Interviewer: How does an antibody grip a surface where glutamates lie among arginines and lysines, with a few nonpolar patches in between? That is the problem at this site on a Cyanovirin-N domain-containing protein from the Colletotrichum acutatum species complex.

The target is: MKLMTGIITAMIAFFATTSFAESEGGFMEPCKTVSLKEAFYKPCKECPRRAFYKVLAGCTALDGKPYDNELNLNLCLVNDHGKIQWRRRGGFDKSCEKCSLGKANKKKVEMTCYCADGVNKELRMNIIDLNKRIELRGNTIWCGEEMGIASTLK

The starting antibody Fv is: VH: EVQLVESGGGLVQPGGSLRLSCAASGFTVEDYTMHWVRQAPGKGLEWVARINAKIDTTRYADSVKGRFTISADTSKNTAYLQMNSLRAEDTAVYYCAKALGKRYHNVFGVWGQGTLVTVSS VL: DIQMTQSPSSLSASVGDRVTITCRASQDISVNGNKFLAWYQQKPGKAPKLLIYWGSTLQSGVPSRFSGSGSGTDFTLTISSLQPEDFATYYCQQSLRSPLTFGQGTKVEIK

Predicted starting complex, target first:
Amino acid sequence: MKLMTGIITAMIAFFATTSFAESEGGFMEPCKTVSLKEAFYKPCKECPRRAFYKVLAGCTALDGKPYDNELNLNLCLVNDHGKIQWRRRGGFDKSCEKCSLGKANKKKVEMTCYCADGVNKELRMNIIDLNKRIELRGNTIWCGEEMGIASTLK
Amino acid sequence: EVQLVESGGGLVQPGGSLRLSCAASGFTVEDYTMHWVRQAPGKGLEWVARINAKIDTTRYADSVKGRFTISADTSKNTAYLQMNSLRAEDTAVYYCAKALGKRYHNVFGVWGQGTLVTVSS
Amino acid sequence: DIQMTQSPSSLSASVGDRVTITCRASQDISVNGNKFLAWYQQKPGKAPKLLIYWGSTLQSGVPSRFSGSGSGTDFTLTISSLQPEDFATYYCQQSLRSPLTFGQGTKVEIK
């Protein structure tokens, strides 16, 4: 009996089962100088300031012009029992901390955070590739249906 | 010199399966979003699916979700559409399309000639 | 989902006529001045061909008699002086987000 190579069998299985079906992504192709910034807001007038994380990126729009972009990651990430997932307006940073970006390239940019699991209150390490769901549309980065803020460079 | 050639269409009974191929030349399939668009006889255009193989992401029209799978084999420079649980309303010419540019994901710059899929009992 | 509606469904015209086709989106498809609208031409038995993208940008190799205009939800394709090779069906398509959607088509016929 001749064994089929695992490549052929794996290609068929991976074609059918491994792709994430609903993401738009790829902002690392037109965008550079990608960083993660801790920013602050007040949830109410008498509330203390609360931190959240923004992605910052310098992006070249299709007209060839550069735009500074920022995107509040609470608009598109949730902490689901210690695991970061994509969800509209998920508010992940209420229970995640120590977020940082790893090395980036045109295929991926991974963010590492430590997130509470909600049951035992333990912090779990999470790695999520922001390039899976963040996309440049025109001059502005988006995650799903949530739009960031773009401004012109001077 | 950019070309897309579809194959794999034919006659199939309801509930059957087909796999369409889109062989690409003049560009690297991994670098551009690839689409399938179909047109029922005498009808308009309907987007079916897209794949960005560089980042391994896909999207589907609701009418085909769970039944169709788009994929790419970068070593063969070929995109595929696996169609399962076929229905009469899937009868159409199926076009493969390449995105206009690496950042023009949702504009169809180059189209193949199409391959006819007929689903009838 | 964003529905696209073209008008008219068909028209008859003579060579040299000015032809106008309109396309309406069910939602705003202009974002920060970027118009996510493309136009395609399709002749019988052939694949569609891209004419215009981003609302008004002419694809390379497309004659300048074709032009696109509009913003927001309302867009127009204009052929300034119809030529014999322009008798075809025309489709608009929103390119803003999935599911990508087309208008129902406008058939331009010889009078």
């Amino acid at each position: 009996m001749k064994l089929m190579t695992g490549i052929i069998t794996a290609m068929i299985a991976f074609f059918a089962t491994t792709s994430f079906a609903e993401s738009e992504g790829g902002f690392m192709e037109p965008c550079k100088t990608v960083s993660l910034k801790e920013a602050f807001y007040k949830p109410c007038k008498e509330c203390p300031r609360r931190a959240f994380y923004k992605v910052l990126a310098g992006c070249t729009a299709l007209d060839g012009k550069p735009y500074d972009n920022e995107l509040n990651l609470n608009l598109c990430l949730v902490n689901d029992h210690g695991k970061i997932q994509w969800r509209r307006r998920g508010g992940f940073d209420k229970s995640c901390e120590k977020c940082s970006l790893g090395k980036a390239n045109k295929k991926k940019v991974e963010m590492t955070c430590y997130c509470a699991d909600g049951v035992n209150k333990e912090l779990r390490m999470n790695i999520i590739d922001l390039n899976k769901r963040i996309e440049l549309r025109g001059n502005t980065i988006w995650c799903g249906e949530e739009m960031g803020i773009a401004s012109t460079l001077k | 010199e950019v070309q897309l050639v579809e194959s794999g269409g034919g006659l199939v009974q309801p509930g059957g399966s087909l796999r369409l191929s889109c062989a690409a030349s003049g560009f690297t399939v991994e670098d551009y979003t690839m689409h399938w668009v179909r047109q029922a006889p005498g009808k308009g255009l309907e987007w079916v699916a897209r794949i960005n193989a560089k980042i391994d992401t896909t999207r589907y029209a609701d009418s085909v979700k769970g039944r169709f799978t788009i994929s790419a084999d970068t070593s063969k420079n070929t995109a595929y559409l696996q169609m399962n649980s076929l229905r009469a309303e899937d009868t159409a010419v199926y076009y493969c399309a390449k995105a206009l540019g690496k950042r023009y994901h949702n504009v169809f710059g180059v189209w193949g000639q199409g391959t006819l899929v007929t689903v009838s009992s | 989902d964003i529905q696209m509606t073209q008008s008219p469904s068909s028209l008859s015209a003579s060579v040299g006529d000015r032809v106008t086709i309109t396309c309406r989106a069910s939602q705003d498809i202009s974002v920060n001045g970027n118009k996510f609208l493309a136009w395609y031409q399709q002749k019988p038995g052939k694949a569609p061909k891209l004419l215009i993208y981003w609302g008004s940008t002419l694809q390379s190799g497309v004659p300048s008699r074709f032009s696109g205009s509009g913003s927001g939800t309302d867009f127009t394709l204009t052929i300034s002086s119809l030529q014999p090779e322009d008798f075809a069906t025309y489709y608009c398509q929103q390119s803003l987000r999935s599911p990508l959607t087309f208008g129902q088509g406008t058939k331009v016929e010889i009078k």

Designer: Every structure and outcome here reflects a computed view of the interface, not a laboratory measurement. H: and L: mark the binder's heavy and light chains, and unprefixed residues belong to the target. Numbering runs sequentially along each chain, without an antibody scheme. The parent is the best design so far.

Interviewer: Is the H:R59T variant predicted to bind worse than the starting design?

Designer: No, it is predicted to bind better, and it becomes the parent. In CDR-H2, H:Arg59 rests against Glu22, whereas threonine only grazes Ala21. The contacts don't explain the gain, though a short side chain may be easier to accommodate here.

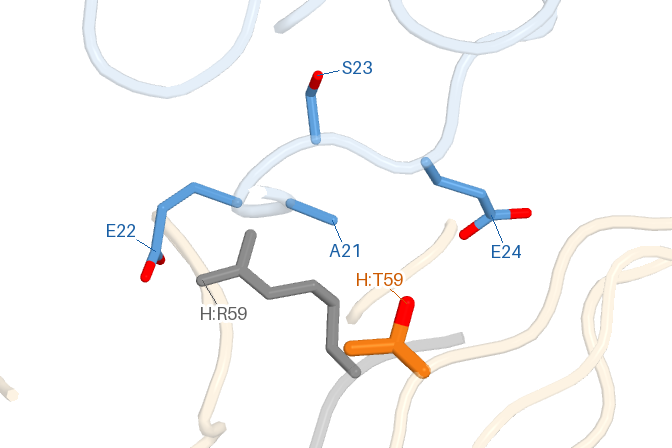
H:R59T beside Ala21, Glu22, Ser23 and Glu24, with the old side chain gray, the new one orange and target residues blue. Throughout, dashed lines are the polar contacts of just the one model drawn; the description keeps to bonds found in a majority of the models.

Interviewer: Say whether H:T33F raises predicted binding.

Designer: It doesn't; it lowers it, so the threonine stays. H:Thr33 in CDR-H1 just brushes Glu24, while phenylalanine presses against it. H:Thr59 and H:Lys65 gain contacts with Glu22, but a nonpolar ring crowding the Glu24 carboxylate may cost more than those return.

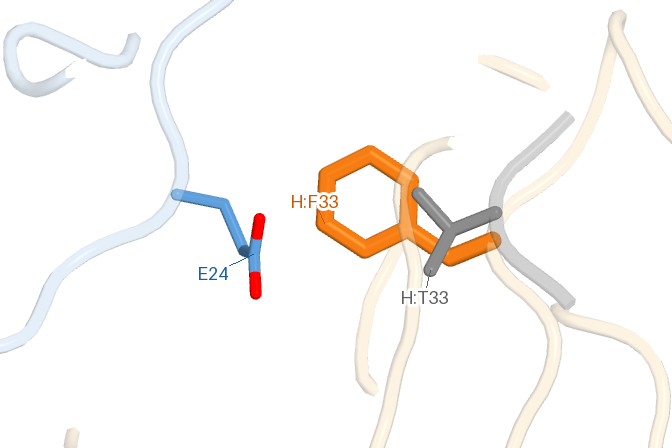
H:T33F next to target Glu24.

Interviewer: With L:W54F, would you expect a stronger or weaker binder?

Designer: Neither; the prediction is comparable, and the parent stands. Either ring at this CDR-L2 position lies against Leu62, so the smaller one seems sufficient. H:Arg103 loses its hydrogen bond to the Ala61 backbone without evident cost.

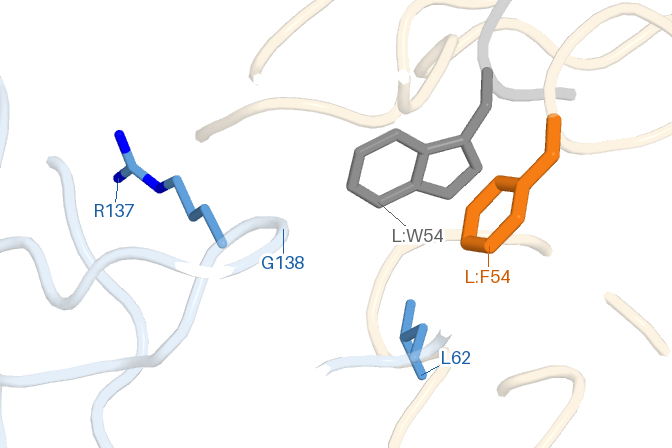
L:W54F with Leu62, Arg137 and Gly138.

Interviewer: Any binding benefit from H:I55D?

Designer: None. It is a severe predicted liability and is dropped. H:Ile55 in CDR-H2 nestles against Gly25 and Lys107, and its backbone hydrogen-bonds to Lys132. With aspartate, the binder cannot be placed reliably, so the new contacts are unknown. Plausibly, a short, charged group is a poor substitute for that nonpolar packing.

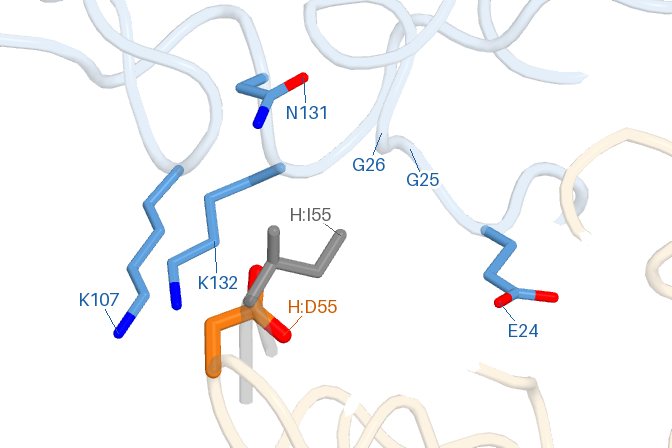
H:I55D laid onto the parent's pose, near Gly25, Lys107 and Lys132.

Interviewer: Is the H:I55S version a better binder than the parent?

Designer: No, it is modelled as a poorer one, and isoleucine stays. Serine hydrogen-bonds to Glu24 and, through its backbone, to Arg133. However, the packing against Gly25 and Lys107 disappears, and H:Lys54 also leaves Lys107. The new polar bonds apparently don't make up for the lost bulk.

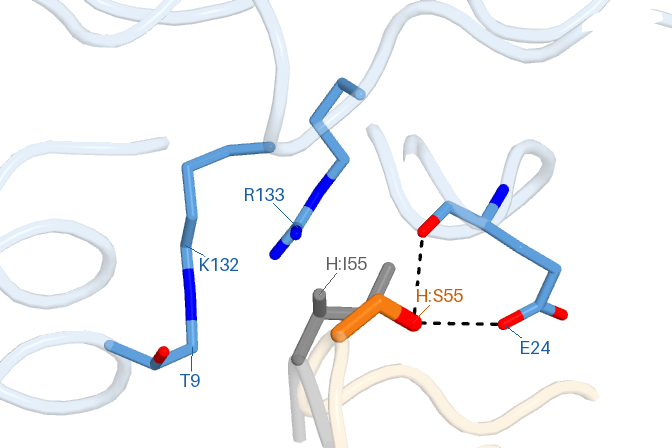
H:I55S near Glu24, Lys132 and Arg133, with the parent laid onto the new pose.

Interviewer: Is H:R103I worse at binding than the parent?

Designer: No, it is predicted to be better, and it is carried forward. H:Arg103 in CDR-H3 lies across Pro30 and Leu62 and hydrogen-bonds to the backbones of Thr60 and Ala61. Isoleucine keeps only Pro30, while L:Arg97 gains contact with Trp142. My inference is that this largely nonpolar patch prefers a compact, uncharged residue, which sheds water more cheaply than arginine.

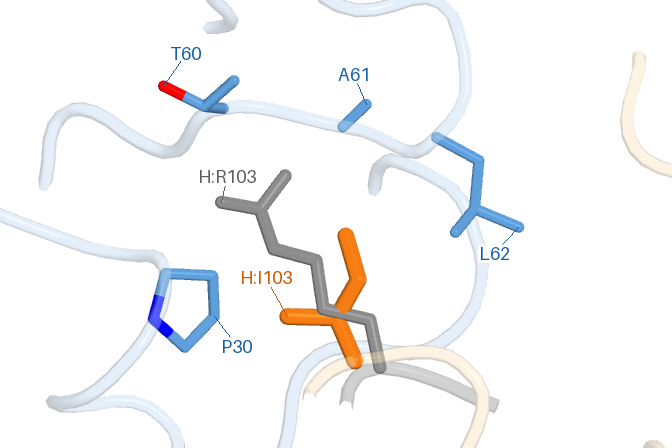
H:R103I among Pro30, Thr60, Ala61 and Leu62.

Interviewer: Does H:N106R raise predicted binding?

Designer: It does, and this variant becomes the parent. H:Asn106 in CDR-H3 has no lasting contact with the target. Arginine reaches Glu135 to form a salt bridge and lies along Arg137, while H:Asn52 gains a hydrogen bond to Glu24. The bridge probably outweighs the repulsion from Arg137's like charge.

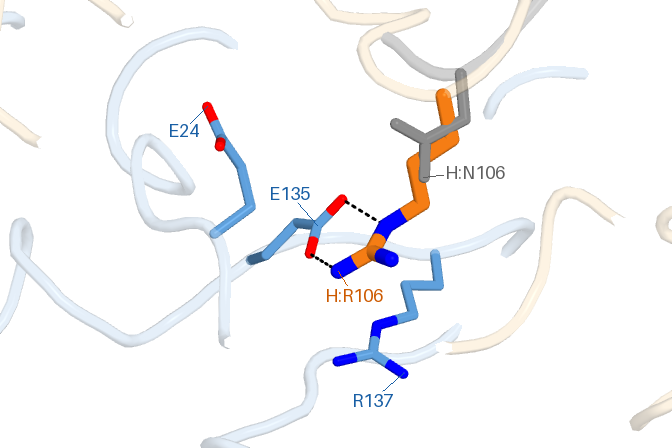
H:N106R with Glu24, Glu135 and Arg137.

Interviewer: Would H:I55Y make a stronger or weaker binder?

Designer: Neither; computed binding is much as before, so it isn't adopted. Tyrosine covers Gly25 and Gly26 but gives up isoleucine's contacts with Lys107 and Lys132, and H:Lys54 loses its salt bridge to Glu29. A flat ring can lie close to glycine backbone, which may offset those losses.

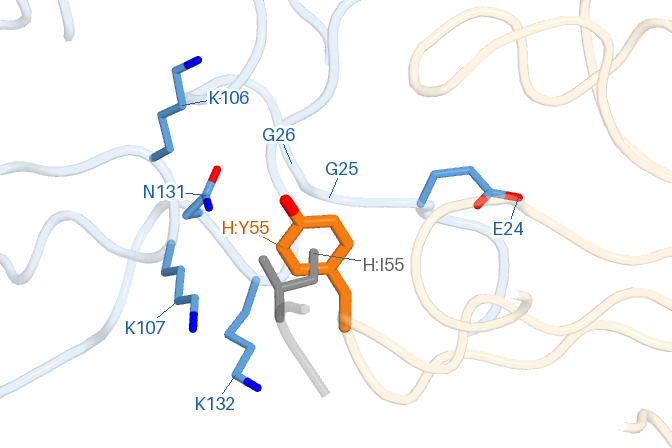
H:I55Y near Gly25, Gly26, Lys107 and Lys132.

Interviewer: Is there any benefit from H:R106Q?

Designer: None. It is a predicted liability, and arginine stays. Glutamine only skims Glu135 and Arg137, so the salt bridge is gone, and neighboring H:His105 also loses Glu135. A long polar side chain without the charge seems insufficient.

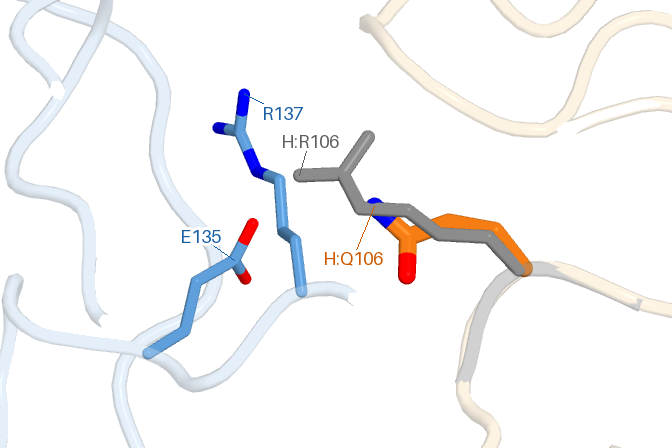
H:R106Q beside Glu135 and Arg137, with the parent laid onto the new pose.

Interviewer: Does the H:I103T version bind better than the parent?

Designer: No, they are predicted to be on par, and the parent is kept. In the current parent, H:Ile103 touches Glu29, Pro30 and Leu62; threonine keeps Glu29 and Pro30. Both residues are compact, branched and uncharged, which may matter more than reaching Leu62.

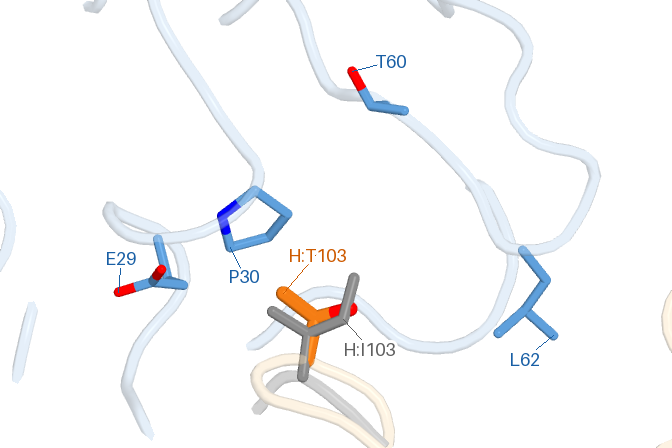
H:I103T with Glu29, Pro30, Thr60 and Leu62.

Interviewer: Is the H:R106K variant worse at binding the target?

Designer: No, it is modelled as equivalent, so nothing changes. Lysine stops packing against Arg137, though it remains near that charge, and it preserves the salt bridge to Glu135. Taken with asparagine and glutamine, this suggests that the useful feature is a positive charge within reach of Glu135.

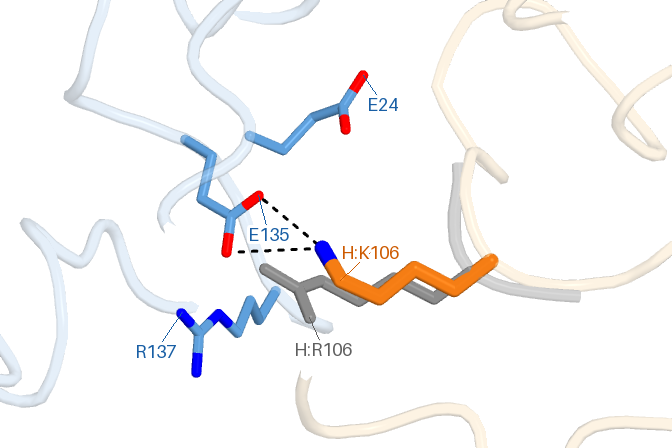
H:R106K near Glu24, Glu135 and Arg137.

Interviewer: Say whether L:S98D raises binding.

Designer: It doesn't; predicted binding is flat, and serine stays. L:Ser98 in CDR-L3 sits against Glu22 and hydrogen-bonds to its backbone, whereas aspartate hardly meets it. H:Thr59 and H:Lys65 pick up contacts with Glu22, perhaps compensating.

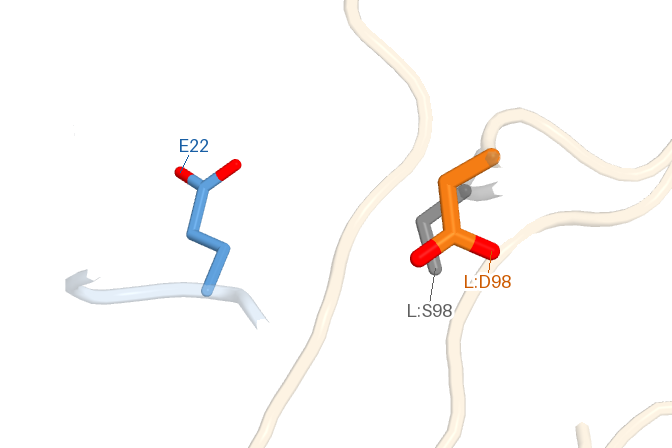
L:S98D beside target Glu22.

Interviewer: If H:R50E were made, would you call the result stronger or weaker?

Designer: Far weaker in the prediction, and it is discarded. H:Arg50 in CDR-H2 forms a salt bridge with Glu24 and a hydrogen bond to the Glu22 backbone. Glutamate loses both and puts a negative charge beside Glu24. Turning attraction into repulsion is the likely cause, and new packing by nearby residues doesn't rescue it.

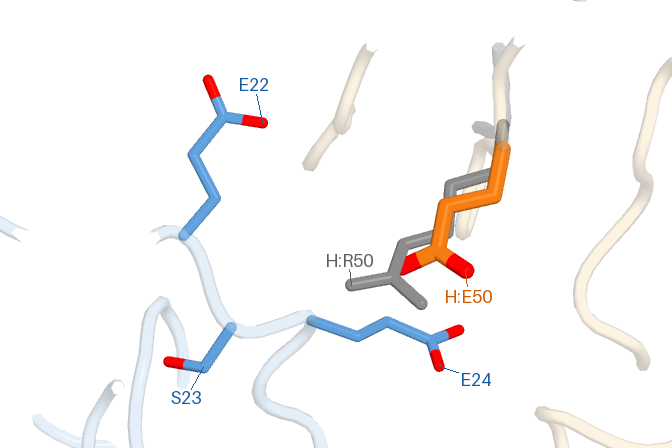
H:R50E with Glu22, Ser23 and Glu24.

Interviewer: Any gain in binding from L:F36Q?

Designer: None. The predicted loss is large, so phenylalanine remains. L:Phe36 in CDR-L1 rests on Arg137 and Gly138, while glutamine finds no stable partner. An aromatic face suits an arginine side chain and exposed glycine backbone, and a flexible amide presumably cannot replace it.

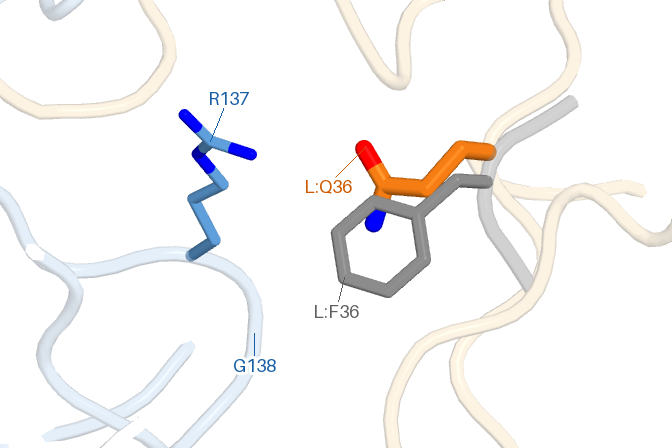
L:F36Q next to Arg137 and Gly138.

Interviewer: Is the L:W54L version a better binder than the parent?

Designer: No, the predictions put them level, and tryptophan is retained. Leucine meets Leu62, as tryptophan and phenylalanine do. This position seems to need nonpolar contact, with no special requirement for a ring.

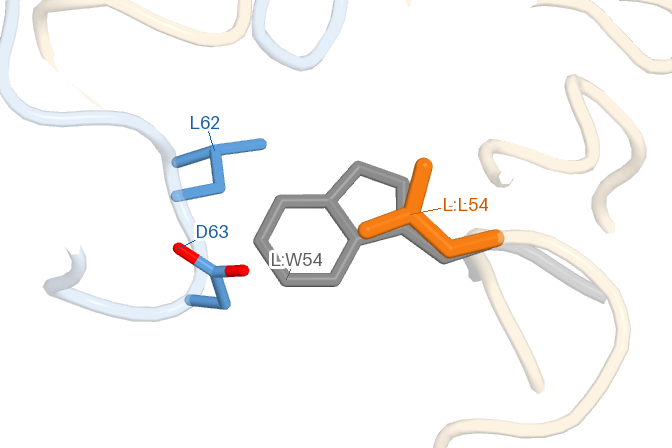
L:W54L beside Leu62 and Asp63.

Interviewer: Does H:I55R bind worse than the parent?

Designer: No, it is computed to be equivalent, and the parent stands. Arginine leaves Lys107 but stretches over Gly25, Gly26 and Lys132, with hydrogen bonds to the Asn131 backbone and from its own backbone to Arg133. H:Lys54 loses its bridge to Glu29. Like isoleucine and tyrosine, arginine covers Gly25, so enough bulk to do that may be the shared requirement.

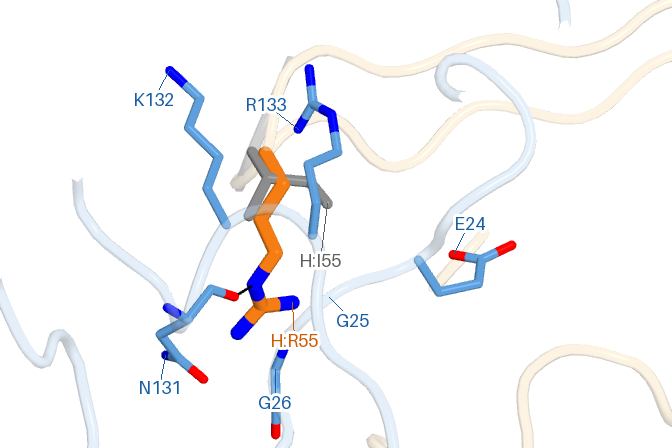
H:I55R near Gly25, Gly26, Asn131, Lys132 and Arg133, with the parent laid onto the new pose.

Interviewer: Does L:S98R raise binding?

Designer: It doesn't; expected binding is about the same, so it isn't kept. Arginine exchanges serine's contacts with Glu22 for packing and a salt bridge at Glu24. Meanwhile, H:Asn52 loses its hydrogen bond to Glu24, and H:Arg50 trades the Glu22 backbone for that of Ser23. The new bridge may simply reshuffle an already well-served region.

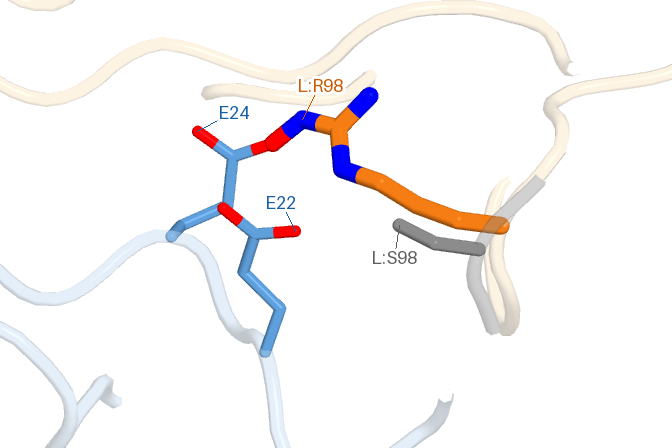
L:S98R with Glu22 and Glu24.

Interviewer: Which design comes out best overall?

Designer: The one carrying H:R59T, H:R103I and H:N106R. It is predicted to bind far better than the start, although confidence in its modelled interface is only moderate.

Its sequence is: VH: EVQLVESGGGLVQPGGSLRLSCAASGFTVEDYTMHWVRQAPGKGLEWVARINAKIDTTTYADSVKGRFTISADTSKNTAYLQMNSLRAEDTAVYYCAKALGKIYHRVFGVWGQGTLVTVSS VL: DIQMTQSPSSLSASVGDRVTITCRASQDISVNGNKFLAWYQQKPGKAPKLLIYWGSTLQSGVPSRFSGSGSGTDFTLTISSLQPEDFATYYCQQSLRSPLTFGQGTKVEIK

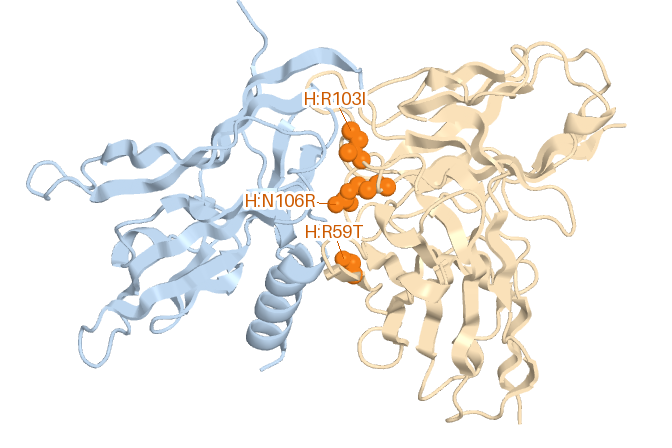
The whole final complex, with the target pale blue, the binder pale orange and side chains that differ from the start as orange spheres.

Interviewer: What does this target want from a binder?

Designer: The predictions favor positive charges placed at particular glutamates: H:Arg50 at Glu24, and arginine or lysine at H:106 for Glu135. An extra salt bridge is no guarantee of a gain, as L:98 shows, where serine, aspartate and arginine fare alike.

For packing, they favor the ring of L:Phe36 over Arg137 and Gly138, and a substantial side chain at H:55 over Gly25, whether isoleucine, tyrosine or arginine. They prefer a compact, uncharged residue at H:103 beside Pro30, and threonine over arginine at H:59. At L:54, tryptophan, phenylalanine and leucine all serve against Leu62.

They disfavor a bulky ring at H:33, serine at H:55 and a neutral amide at H:106. Above all, they argue against an acidic residue at H:50 or H:55, and against trading the ring at L:36 for a polar amide.